Student: The target is a DUF2203 domain-containing protein from the FCB group, possibly just one domain of it: MKYLHEKHFTIEEAKSLVEQIKPLVARMIELKRILDLKGYDIYQHRYFTGSPNGEKNYPPEVEELVGLIEEIENMGVLVKGIEQGLIDFPHIRQNGQEVYLCWMYGESSINYWHTISEGFMGRKPIEEI

The starting binder is a nanobody, numbered sequentially along its chain: QVQLVESGGGLVQAGDSLRLACAASGINFKLAAMGWFRQAPGKEREYIARIGAGNGRTYYADSVKGRYTISRDNAKNTAYLQMNSLKPEDTANYYCAAALFSSSLLLESDYDYWGQGTQVTVSS

The predicted pose of the binder on its target:
């Protein structure tokens, strides 16, 4: 069966990696907050006040944010929500189905999963995996 | 307002090369993952390549591995698809797509913005 992702995590691998990425995710969330306080729209590369200031350079905080996202995603995980710190881990269930283990910053461990199509709104307890 | 505009399509012969470009505006391009899809007449849209945010990791569908190269120029807000050794079966409308939140997913539903497409026709 062909899968969308080349890399997949066991539940234990994902739990271990959560501990490694927590500082990176915390910094990612902080950078988003800093950019919000500056009135900067990270999605449209403009300031909330509506006037372009003529500057095409990215703020330094955007450069760092991009680097963090690259670092996290190079580990084979998915950043699904920057300000929430929402991370998905590709996983293959015992029945062969490709799904995501799901972690949001502040949660103690990997306690949820969801199908690829349902996303975060369709989260199920890890006991049902 | 977000716009993705593809260019570089055309009619070529088997074995030729083409380079497609996707110019983006209204989006924080450096923070976006960029993808290319194609749709041949009467077929479903097919994922072909993607490149992550920044100068991120590239991925390719098996059907184009070794023949296509995706790249990006963040200073020009442009993604590229270099297509080599073209075959008649590569004939399709080629679409550029962008995903904010740096999704690595390969599904159409993971992309937030789409271009209108550029036609590539490869004659035998």

Tutor: Every structure and binding outcome here is a computed prediction, not a measurement.

Student: True or false: a candidate with G26→A, G54→Y and L105→P binds about as well as the starting nanobody?

Tutor: False; it is predicted to bind worse. Originally, G26 in CDR1 grazes target Y43 and Q44, G54 in CDR2 grazes V66 and E70, and L105 in CDR3 rests against K80. The candidate has no reliable placement, so no single swap can be blamed. The start remains the working design.

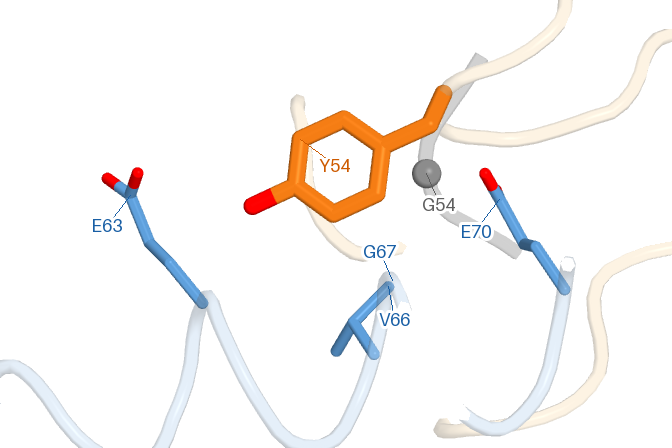
G54→Y near target V66, G67 and E70, with the old side chain gray, the new one orange and target residues blue. Dashes in these pictures mark polar contacts in a single prediction; a bond that most other predictions lack is treated as absent in the text.

Student: How would you rate L31→Y with S103→D for affinity: positive, negative or null?

Tutor: Strongly negative, by prediction. L31 lies against target L65, while S103 brushes E73, V79 and K80. Tyrosine might crowd the first site and aspartate might repel E73, but without a dependable pose these are guesses.

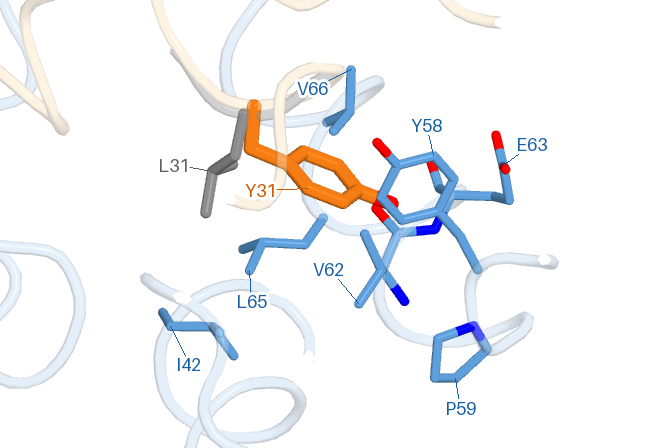
L31→Y, overlaid on the earlier pose, near target Y58, V62 and L65.

Student: Tighter or looser after G56→R, R57→H and S104→L?

Tutor: Looser, as modelled. G56 skims target E70, R57 skims E73, N74 and G76, and S104 sits against L78. Arginine near glutamate and leucine near leucine sound compatible, yet the complex becomes uncertain, and the contacts don't say why.

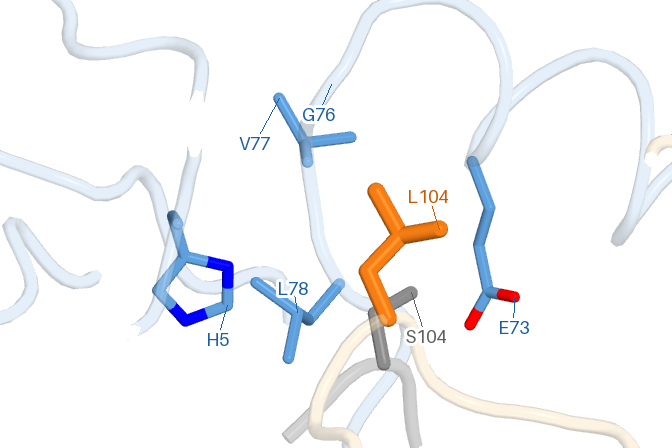
S104→L near target H5, E73 and L78.

Student: Is A33→P with L100→R and S104→P worth pursuing?

Tutor: No, predicted binding is far worse, with no settled pose. A33 has no steady target contact, L100 meets target Y43, and S104 meets L78. Prolines restrict the backbone and arginine brings charge to a hydrophobic contact, but their effects can't be separated.

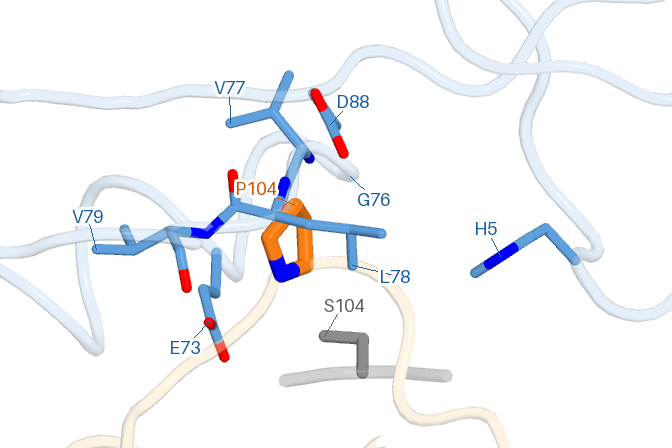
S104→P, overlaid on the earlier pose, near target H5 and L78.

Student: Is the effect of G54→V with S104→P positive, negative or null?

Tutor: Positive in the prediction, so this becomes the working design. Where glycine hardly reached, V54 fits against V66 and G67 on a target helix, and its backbone hydrogen-bonds to E70. P104 keeps the L78 contact and adds target H5. The pose shifts: binder L31 gains E63 and N55 settles against E70, while N28 leaves H45. Better nonpolar packing plausibly helps, though the swaps share the credit.

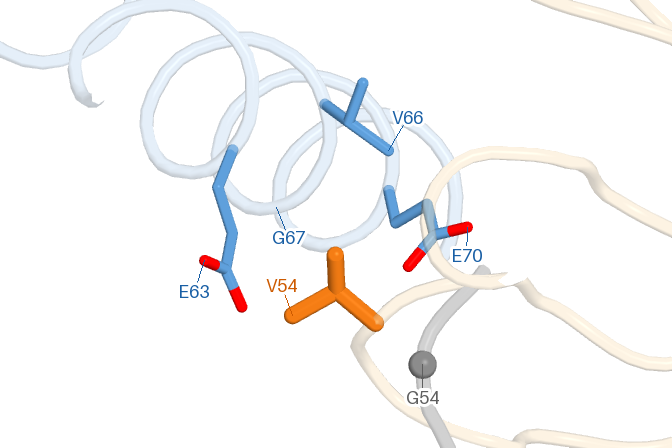
G54→V near target V66, G67 and E70, with the old binder overlaid on the new pose.

Student: Suppose I claim that N28→A, K30→Y and S102→R together leave binding about the same.

Tutor: The prediction says false: it is far worse. N28 leans on target Y58, K30 forms a salt bridge with E63, and S102 just reaches E73. Tyrosine cannot supply that bridge, which may be part of why no convincing pose emerges.

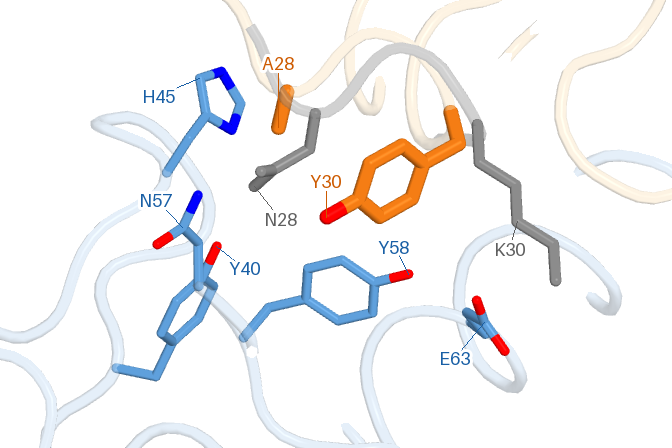
K30→Y and N28→A near target Y58 and E63.

Student: What rating do N28→W and L100→E get?

Tutor: Very negative, most likely; the model cannot place this candidate reliably. Bulky tryptophan replaces the small asparagine beside target Y58, and glutamate puts a charge where leucine lies against H45. Either could be disruptive.

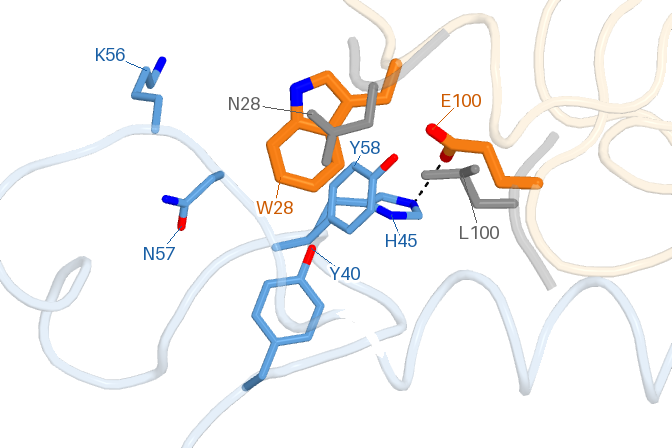
N28→W and L100→E near target H45 and Y58.

Student: Do N28→S and K30→P tighten or loosen binding?

Tutor: They are predicted to loosen it greatly, leaving the pose unresolved. The swaps again replace the residues meeting target Y58 and E63, and proline both removes the charge and constrains CDR1. This stretch seems sensitive, although neither position is tested alone.

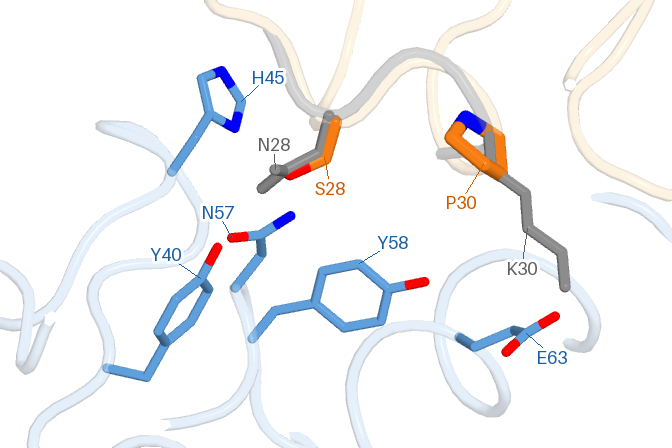
N28→S and K30→P, overlaid on the earlier pose, near target Y58 and E63.

Student: Would V54→R, S103→A and P104→R be worth keeping?

Tutor: No, computed binding is worse. R54 retains valine's contacts and adds target E63. A103 touches V79 but gives up serine's hydrogen bond to E73. R104 keeps L78, loses H5 and lies against the similarly charged K80. The lost bond and the repulsion are both plausible costs.

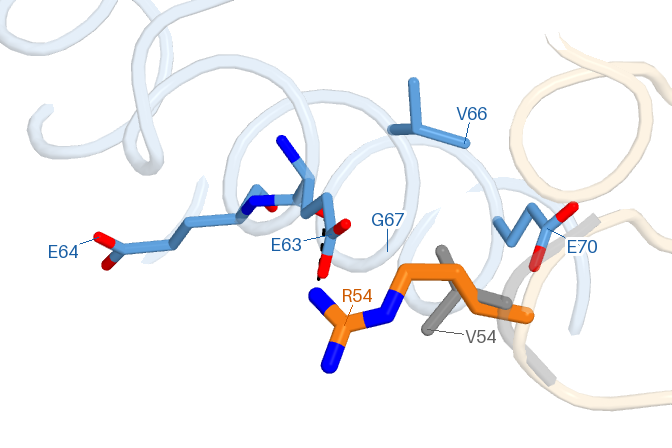
V54→R near target E63, V66, G67 and E70.

Student: What effect do V54→Y and F101→Y have on affinity?

Tutor: A large negative one is predicted, with no trustworthy pose. F101 nestles among target I42, L65, V66, I69 and I82, a hydrophobic patch where a hydroxyl could be costly to bury. Tyrosine at 54 may also be awkward against V66 and G67; it appeared in an earlier losing candidate too.

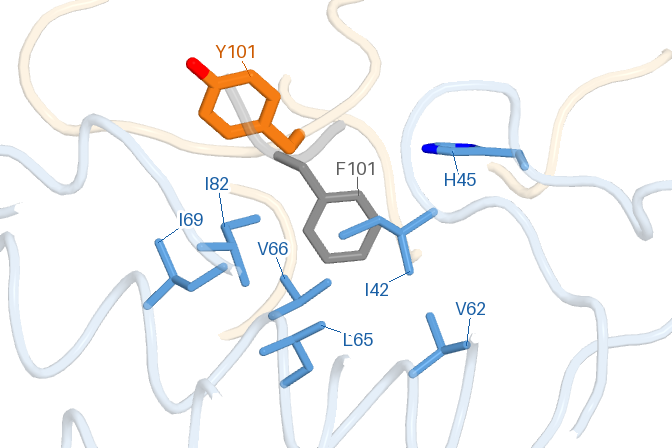
F101→Y among target I42, L65, V66, I69 and I82.

Student: True or false: the candidate with G52→R, N55→S and L100→F about matches the working design?

Tutor: False; it is predicted to bind far better and becomes the working design. G52 only grazed target E70, whereas R52 lies along it and hydrogen-bonds to its backbone. S55 keeps asparagine's backbone hydrogen bond to E70 and adds another hydrogen bond there. F100 meets H45 as leucine did, now ring against ring. Hydrogen-bond donors and positive charge should suit this acidic helix, but no swap earns the credit alone.

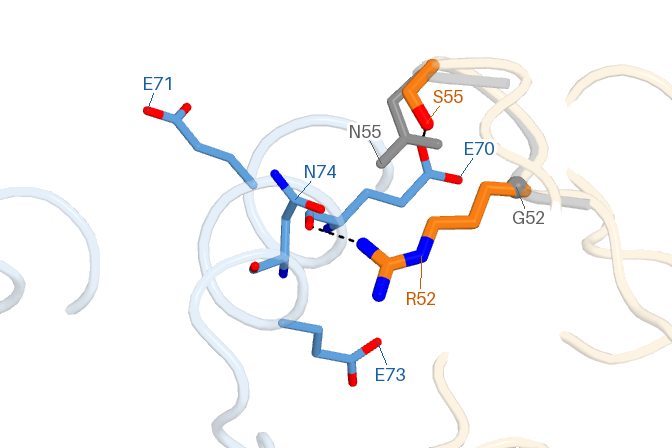
G52→R and N55→S near target E70 and E73.

Student: How do you rate A53→F with Y113→I?

Tutor: Sharply negative, as computed, and the placement becomes uncertain. A53 hydrogen-bonds through its backbone to target E70, an arrangement a large ring might disturb. Isoleucine also removes the aromatic ring that Y113, in CDR3, holds against H45.

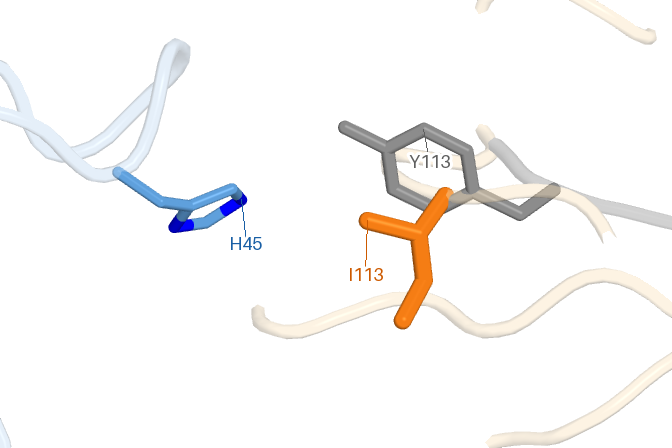
Y113→I beside target H45.

Student: Tighter or looser with P104→R alone?

Tutor: Tighter, by prediction, and it joins the working design. Arginine keeps target H5 and lets go of L78. Nearby, binder F101 gains V62 and S103 hydrogen-bonds to the backbone of V79, so replacing proline may let CDR3 settle better. This swap was part of a losing candidate earlier, but its companions and background differed, and here no repulsion with K80 appears.

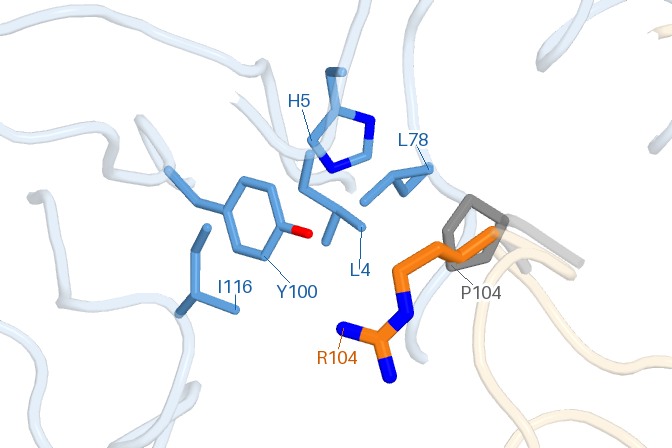
P104→R near target L4, H5 and L78.

Student: Is R52→N worth pursuing?

Tutor: No, it is expected to bind worse. In the working design, R52 lies against target E70 and E73 and forms a salt bridge with E73. Shorter, neutral asparagine keeps only E70. Binder S103 and R104 pick up L78, but F101 loses V62 and R104 loses H5. The missing bridge is a likely cause.

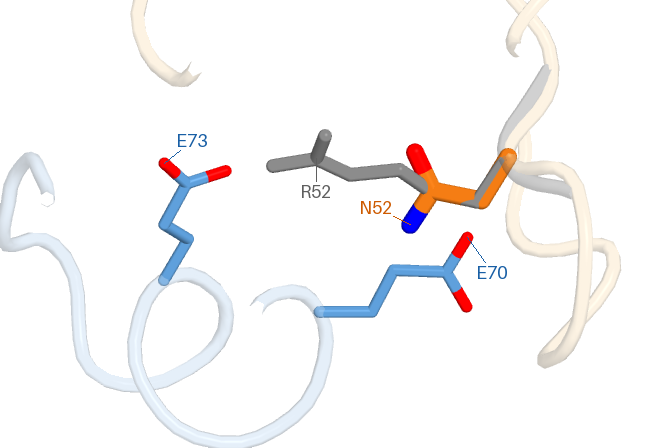
R52→N beside target E70 and E73.

Student: Is A53→L positive, negative or null?

Tutor: Negative, in the model. Alanine's backbone hydrogen bond to target E70 disappears, leucine finds no steady contact, and the nanobody takes a different pose. The larger side chain probably doesn't fit the original arrangement.

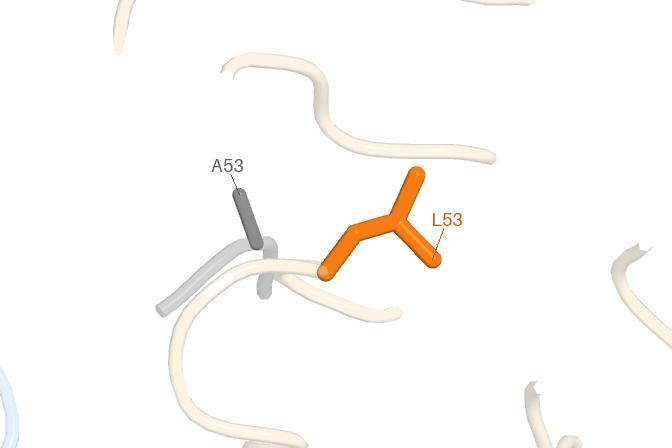
A53→L, with the old binder overlaid on the new pose.

Student: Say I claim that R52→Y binds about as well as the working design.

Tutor: False; predicted binding is worse. Tyrosine touches target E70 but loses E73 and the salt bridge. Again, binder S103 and R104 gain L78 while F101 loses V62. Since both a small and a large neutral residue fall short, arginine's charge and reach seem to matter more than bulk.

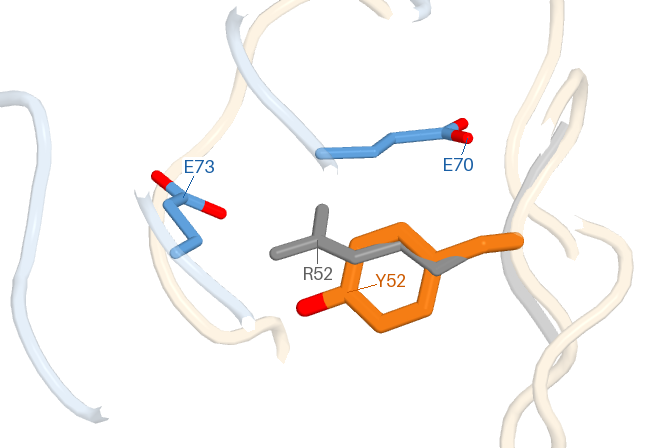
R52→Y beside target E70 and E73.

Student: And your rating for A53→H?

Tutor: Strongly negative, most likely. Histidine touches target V66 but forfeits the backbone hydrogen bond to E70. Although binder R104 gains L78, V54 loses G67, F101 loses V62, and S103 loses its hydrogen bond to E73. As with leucine, extra bulk seems to unseat CDR2.

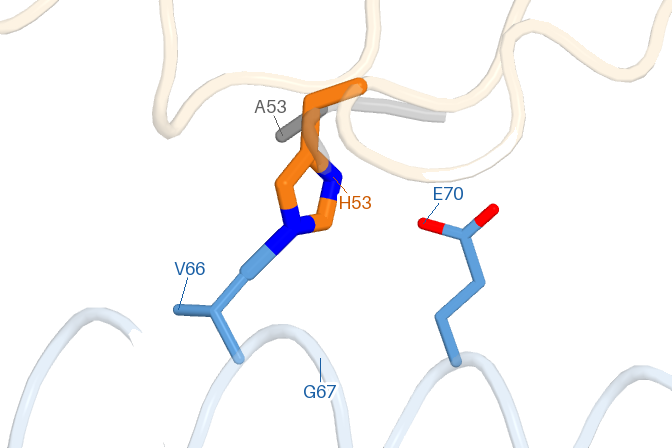
A53→H near target V66, G67 and E70.

Student: Which design comes out best overall?

Tutor: The one carrying G52→R, G54→V, N55→S, L100→F and S104→R, the last by way of proline. It has a confidently modelled interface and is predicted to bind far better than the start: QVQLVESGGGLVQAGDSLRLACAASGINFKLAAMGWFRQAPGKEREYIARIRAVSGRTYYADSVKGRYTISRDNAKNTAYLQMNSLKPEDTANYYCAAAFFSSRLLLESDYDYWGQGTQVTVSS

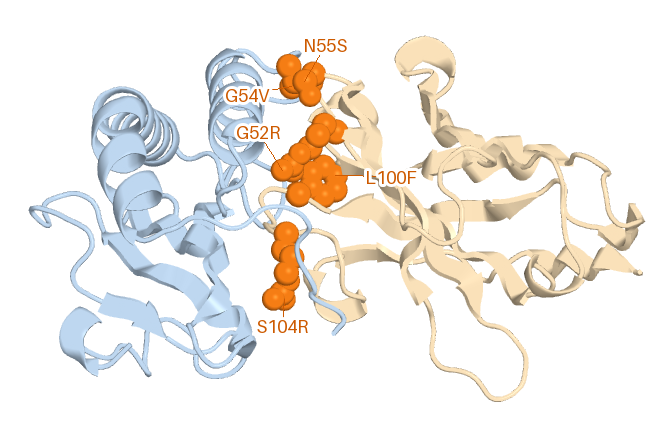
The whole final complex, target pale blue and binder pale orange, with side chains that differ from the start as orange spheres.

Student: What does this target want from a binder?

Tutor: The predictions favor a close fit to its acidic helix. Single swaps give the clearest support for arginine at binder 52, bridging to target E73, and a small residue at 53, preserving the backbone bond to E70. They also favor arginine over proline at 104, beside target H5.

The rest is inferred from contacts and combined swaps. The predictions favor compact, nonpolar V54 against target V66 and G67, serines at 55 and 103 bonding to E70 and E73, and F101 in the hydrophobic patch around L65, I69 and I82. Binder F100 and Y113 offer rings to target H45, while N28, K30 and L31 gather around Y58, with K30's positive charge meeting E63.

They disfavor bulk at 53 and neutral replacements at 52. More tentatively, avoid tyrosine at 54 or 101, charge at 100, and disturbing that CDR1 group.